# Designing a nanobody against a response regulator receiver protein

How can one binder cover greasy helix surfaces, satisfy the backbone of an exposed strand and find partners for a polar loop? All three lie side by side at this site on a response regulator receiver protein from Nostocales. The structures and binding effects described here are model predictions, and experiments might show otherwise.

Target sequence: MHNHTKQIFICDDSVENTLWLKSALLIHGFKSKIFLSGVALLDFLDNKPDLPDLLIVDLKMPVISGLEIIQKIKQSHKLKSIPIILITGIDKFDIENINHVEINGFIRKAIDLDTLIASVTALLPKD

Starting nanobody: QVQLVESGGGLVQPGGSLRLSCVASGFTVSSYEMNWFRQAPGKEREFVAGVKAYSGSTYYADSVKGRFTVSRDDAKNTVYLQMNSLKPEDTGVYYCKRNQEWPILFLWGQGTQVTVSS

In silico complex, binder last:
């Protein structure tokens, strides 16, 4: 029997934030892979067969923003079914600015652990 | 298993009517704010109409006020969109969406095509 271990991708240009997220997820039994840029994430998705079960994307990043990543993913038949949590630290950003965006979850920074785990648990495929 | 399934789309002449249905499974529809969005080719999804959790108060985009009516049938766990006086600019894929407040989660249906053309 070959059990599929759920894999979460984290895309955030902050090393500190990604390490916190990875550690928090691991404590609750979720494996994750870190991408420090949208370019690195998209290159990986284009060139590797391993797709995540869930993607956590930071909104504000250099070169390619979280919204641009979402747009590119949703234009791909291969990738568009991946559930997406968008994270933002922008104080003025509100739900109405992303209500039309094809995402599955939304978290404001500062990220509290209960919100993170509840969101991830709800969106990961059930087995 | 939580899901939304839209139906009732089709081809209709300008001035005609359609009624869309969104059947919810795995949750009680009245416990959540439910929205209809639409997406025309080459455009982003746009808000059409909504119904608030519990109270059932309805609200609409300006472009559809007076022509579209959203409703909720709690016994059937279904949200409806009655579309009257349809115009070619109403053409698009119509999506049902559930909004959850904590954690903030969005559940989207797969959509139903509405085409308004002579």

Numbering runs sequentially along each chain, without an antibody scheme. At the start, the binder's CDR3 loop lies along target Asn104 and Phe106 and reaches the neighbouring helices, while its framework meets the target loop from Asn99 to Ile103. Both chains have a Phe106. The starting nanobody serves as the first lead.

Variant 1. The changes are Ile104Tyr/Phe106His. Binder Ile104 touches target Ile95 and Phe106, while binder Phe106 rests against target Ile95, Ile98 and Ile103. Their backbones hydrogen-bond to those of target Phe106 and Asn104, respectively. The predicted verdict is a large loss. No reliable pose emerges. Polar groups may be costly to bury here, but neither change can be blamed alone.

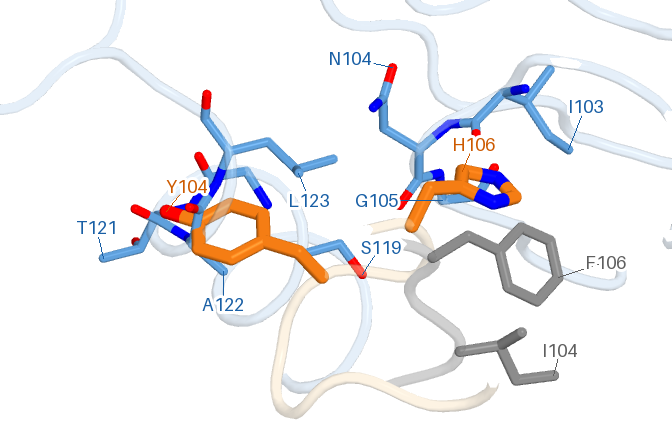
Ile104Tyr/Phe106His overlaid on the earlier pose near target Ile103, Asn104 and Leu123, with old side chains gray, new ones orange and target residues blue. The close-ups each come from a single predicted structure, whose polar contacts are dashed; only those that persist from model to model count as bonds in the text.

Variant 2. Asn35Lys/Lys97Tyr alters two neighbours of target Asn99. Asn35, in CDR1, only grazes it, whereas Lys97, in CDR3, hydrogen-bonds to its side chain and backbone. Versus the current lead, this variant is predicted to bind far more weakly. Its placement is uncertain. Losing lysine's hydrogen bonds is a plausible cause, though the new charge at position 35 could also contribute.

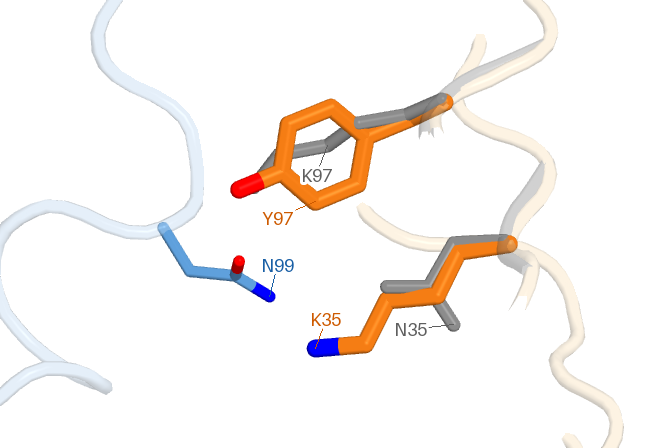
Asn35Lys/Lys97Tyr overlaid on the earlier pose beside target Asn99.

Variant 3. Phe106Tyr adds a hydroxyl to the binder ring that sits among target Ile95, Ile98 and Ile103. If tested, it is expected to fall far behind the current lead. No dependable contacts can be assigned. The isoleucine side chains offer no hydrogen-bond partner, and perhaps no room, for the extra oxygen.

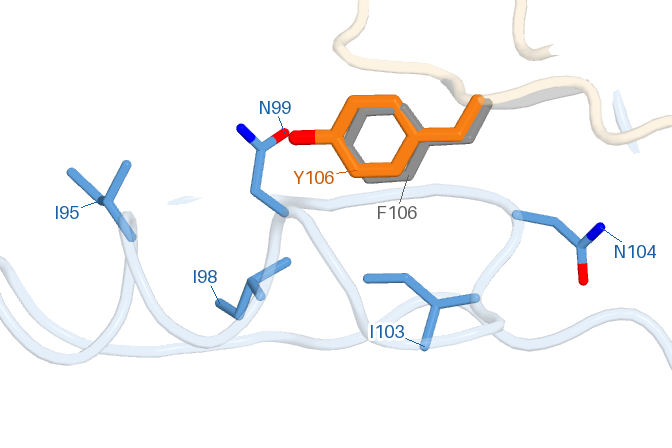
Phe106Tyr with target Ile95, Ile98 and Ile103.

Variant 4. Tyr54Asp puts a small acid in place of a CDR2 aromatic that has no lasting contact with the target. The computed verdict is a gain, and this variant becomes the current lead. Asp54 makes no persistent contact either, so the interface contacts do not explain the improvement.

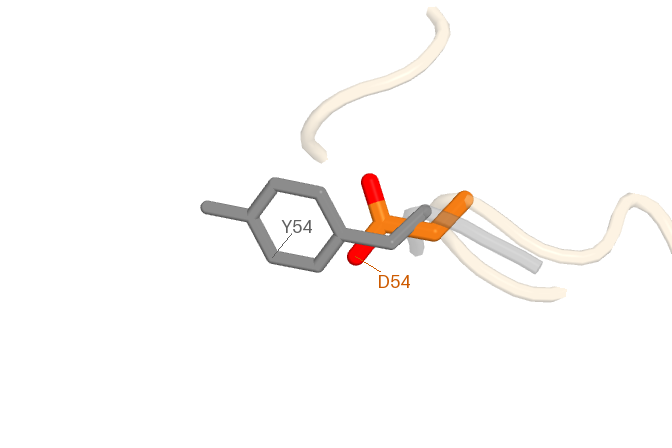
Tyr54Asp, with no target residue close enough to draw.

Variant 5. Phe106Gly removes a binder side chain that, in the current lead, touches target Ile98, Ile103 and Asn104. Against that lead, the variant is modelled as a much weaker binder. It has no well-defined pose. Glycine could in principle keep the backbone hydrogen bond to target Asn104, but it probably leaves the nonpolar patch uncovered and loosens CDR3.

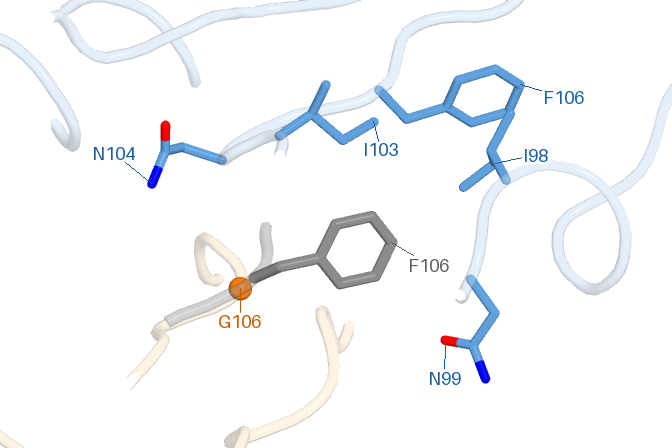
Phe106Gly overlaid on the earlier pose near target Ile98, Ile103 and Asn104.

Variant 6. Asn35Gln/Trp102Glu lengthens the amide that brushes target Asn99 and replaces a CDR3 tryptophan that hydrogen-bonds to target Thr115 and leans on Ala118. In a test, it is expected to come out ahead of the current lead, and both changes are carried forward with Asp54. Gln35 now hydrogen-bonds to target Asn99, while binder Glu102 has no stable partner and binder Pro103 loses touch with target Ser119. Glutamine's extra methylene probably supplies the reach for that bond, although the gain could come from either change.

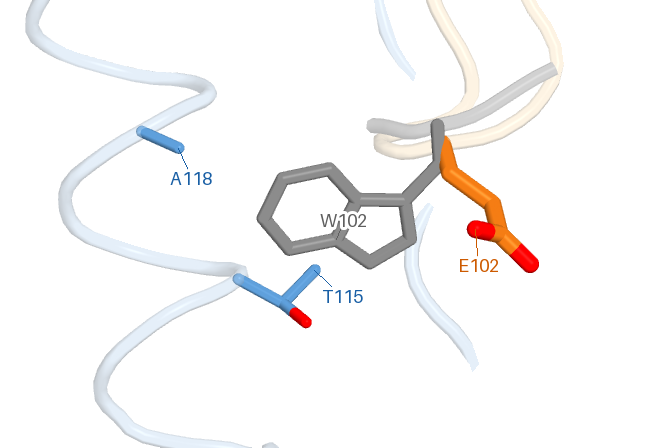
Trp102Glu with target Thr115 and Ala118.

Variant 7. Pro103Ile replaces the CDR3 proline that rests on target Ala118. The predicted verdict is a heavy loss. The complex cannot be placed with confidence. Since isoleucine is also nonpolar, the missing ingredient may be proline's ring, which restricts the backbone just before the stretch that pairs with the target strand.

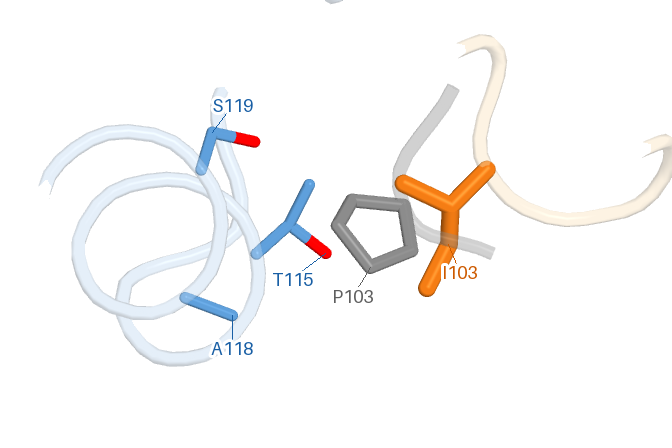
Pro103Ile overlaid on the earlier pose near target Thr115, Ala118 and Ser119.

Variant 8. Phe106Leu substitutes a branched side chain for the binder ring, which now contacts target Ile95, Ile98, Ile103 and Asn104. Versus the current lead, predicted binding is far weaker. No convincing arrangement appears. Hydrophobicity alone seems insufficient, and the patch may need the breadth and flatness of a phenyl ring.

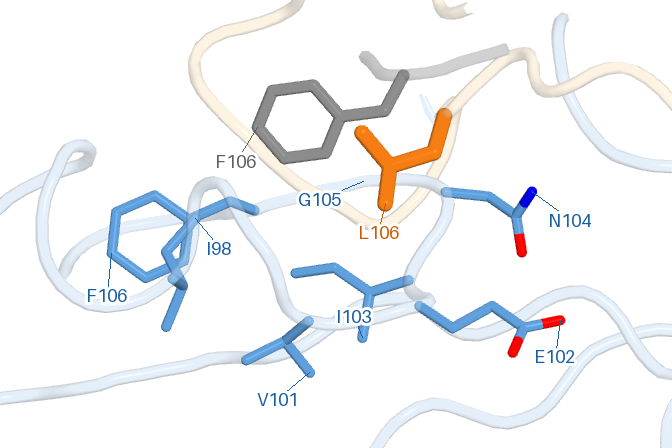
Phe106Leu overlaid on the earlier pose near target Ile98, Ile103 and Asn104.

Variant 9. Lys97Gln/Leu105Ile changes the lysine that bonds to target Asn99 and the CDR3 leucine lying against target Ser119 and Leu123. If tested, it is expected to trail the current lead by a wide margin. Ile105 keeps those helix contacts and adds target Ala122, but Gln97 hardly reaches Asn99. Binder Gln35 also loses its bond to Asn99, and target His100 loses its packing with binder Phe37 and its hydrogen bond to binder Glu44. This suggests a disrupted polar network, though the two changes are not separated.

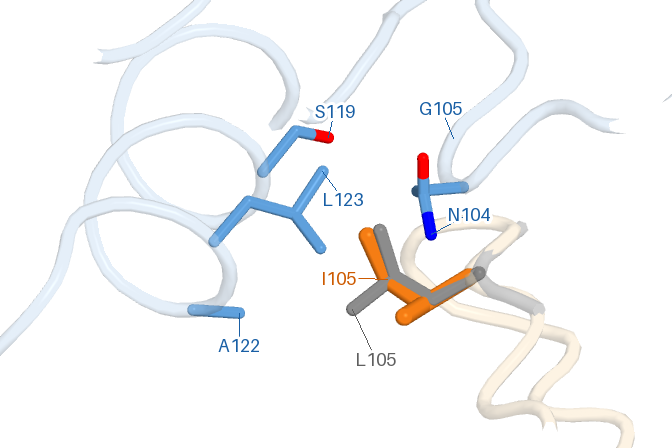
Leu105Ile with target Ser119, Ala122 and Leu123.

Variant 10. Leu105Ser puts a small hydroxyl side chain where leucine covers target Ser119 and Leu123. The computed verdict is a large loss. The binding geometry is unresolved. Serine is probably too short and too polar to shield this helix surface from water as leucine does.

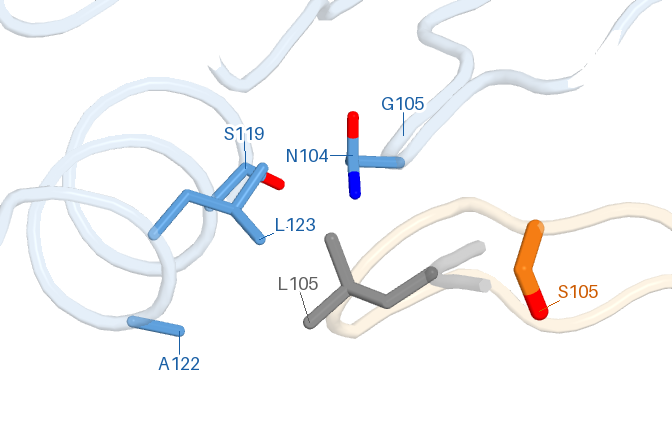
Leu105Ser with target Ser119, Ala122 and Leu123.

Variant 11. Pro103Ala trades the ring touching target Ala118 for a methyl group. Compared with the current lead, this is predicted to be a far weaker binder. It yields no trustworthy pose. Alanine is unlikely to crowd the target, so excess bulk cannot readily explain both this result and the isoleucine one. Lost backbone restraint would fit both.

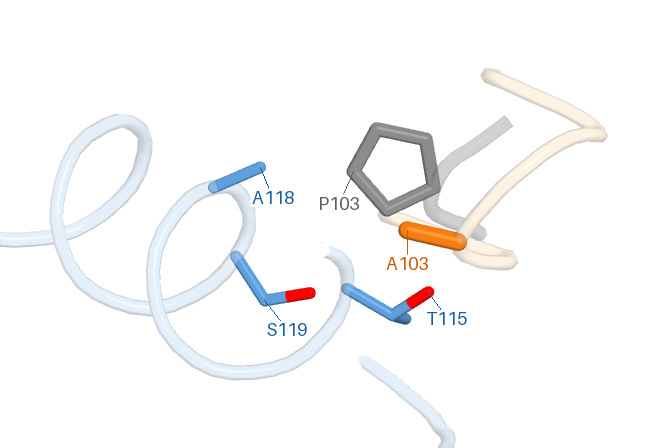
Pro103Ala with target Thr115, Ala118 and Ser119.

Variant 12. Pro103Asn places a polar amide at the same contact with target Ala118. In a test, it is expected to finish far behind the current lead. Again the pose is uncertain. With large nonpolar, small and polar replacements all faring poorly, proline's particular shape and stiffness look like the common requirement.

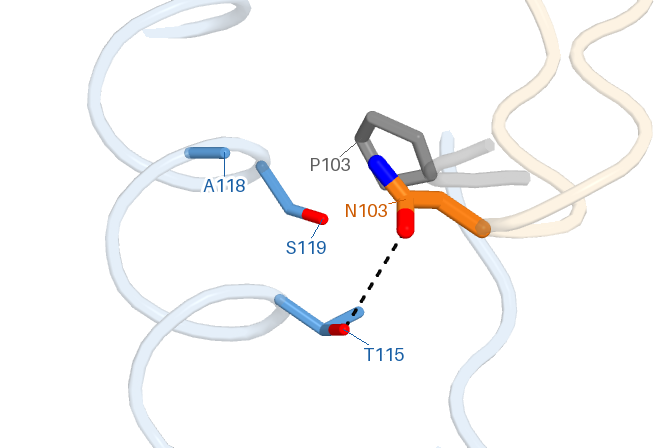
Pro103Asn with target Thr115, Ala118 and Ser119.

Variant 13. Lys97Arg exchanges one positive group for another where lysine bonds to the side chain and backbone of target Asn99. The predicted verdict is a loss, though a milder one than the earlier setbacks. Arg97 keeps only the side-chain bond. Binder Arg45 gains contact with target His100, but Gln35's bond to Asn99 disappears, as do Phe37's packing and Glu44's bond with His100. The same contacts vanish in variant 9, suggesting that lysine's compact charged tip holds the target loop in place for its other partners.

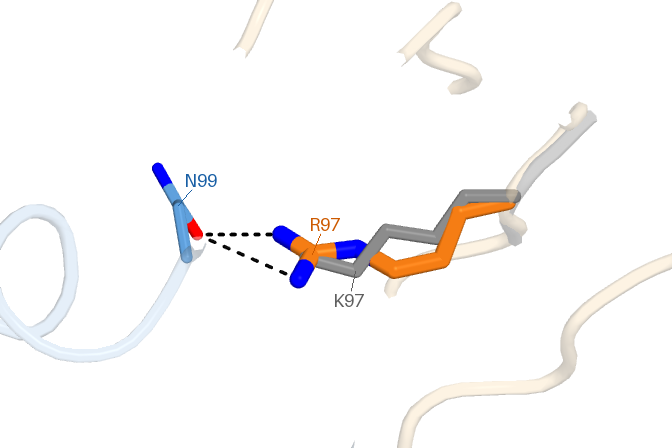
Lys97Arg beside target Asn99.

Variant 14. Leu105Phe brings an aromatic ring to leucine's seat on target Ser119 and Leu123. Versus the current lead, modelled binding is much weaker. Phe105 touches Ser119 and Ala122 but no longer Leu123. Binder Phe106 picks up target Asn99, while binder Pro103 leaves target Ala118 and binder Trp108 leaves target Glu102. The larger ring probably fits poorly and shifts the surrounding interface.

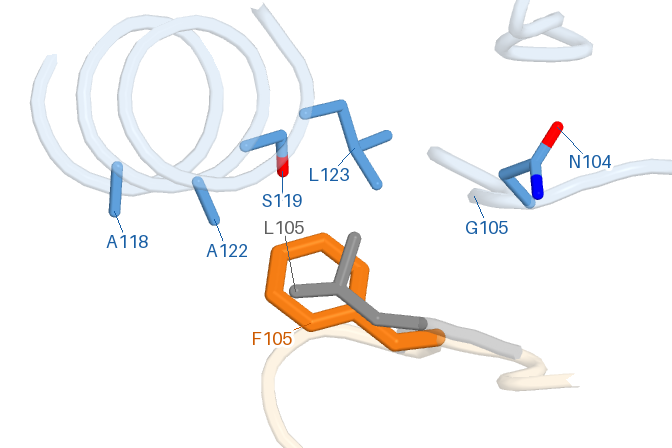
Leu105Phe with target Ala118, Ser119, Ala122 and Leu123.

Variant 15. Ile104Thr/Phe106Trp changes both binder residues that pair with the target backbone. The isoleucine contacts target Ile95 and Phe106, and the phenylalanine contacts target Ile95, Ile98, Ile103 and Asn104. If tested, the variant is expected to land far behind the current lead. No clear binding mode emerges. Threonine may give up nonpolar contact and tryptophan may be too large, but their effects cannot be told apart.

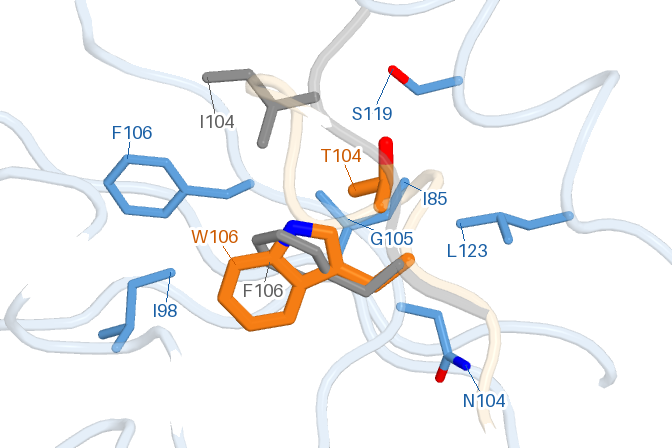
Ile104Thr/Phe106Trp overlaid on the earlier pose near target Ile98, Asn104 and Phe106.

The best design overall is variant 6, which carries Asn35Gln/Tyr54Asp/Trp102Glu. It is predicted to be far better than the starting nanobody, and its interface is modelled with confidence.

Final sequence: QVQLVESGGGLVQPGGSLRLSCVASGFTVSSYEMQWFRQAPGKEREFVAGVKADSGSTYYADSVKGRFTVSRDDAKNTVYLQMNSLKPEDTGVYYCKRNQEEPILFLWGQGTQVTVSS

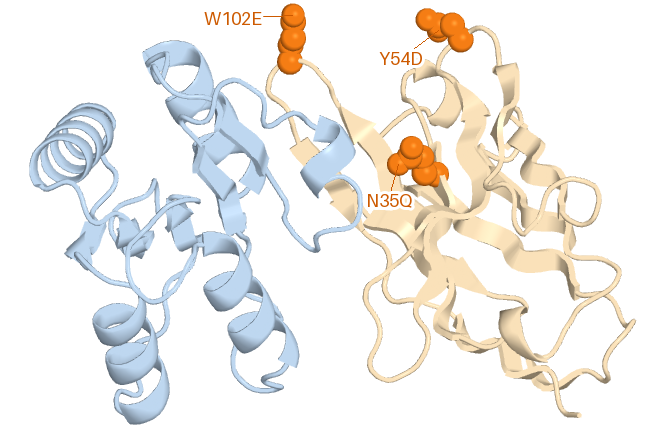
The whole final complex, with the target pale blue, the binder pale orange and side chains that differ from the start as orange spheres.

Against this target, the predictions favor a closely fitted, nonpolar CDR3. Single changes support a rigid proline at binder position 103 beside target Ala118, a medium-sized leucine at 105 against target Ser119 and Leu123, and a plain phenyl ring at 106 among the target's isoleucines. Binder Ile104 adds packing and backbone pairing, though it is never varied alone.

At the polar loop, the predictions favor lysine at binder position 97, with Gln35 as another partner for target Asn99. The unvaried framework completes the interface, with Phe37 and Glu44 meeting target His100, Arg45 forming a salt bridge with target Glu102, and Trp108 bonding to the backbone of target Ile103. Acids are accommodated at binder positions 54 and 102, where they make no lasting contact. The changes to avoid, on these predictions, are replacing Pro103, altering size or polarity at binder positions 105 and 106, and treating arginine as equivalent to Lys97.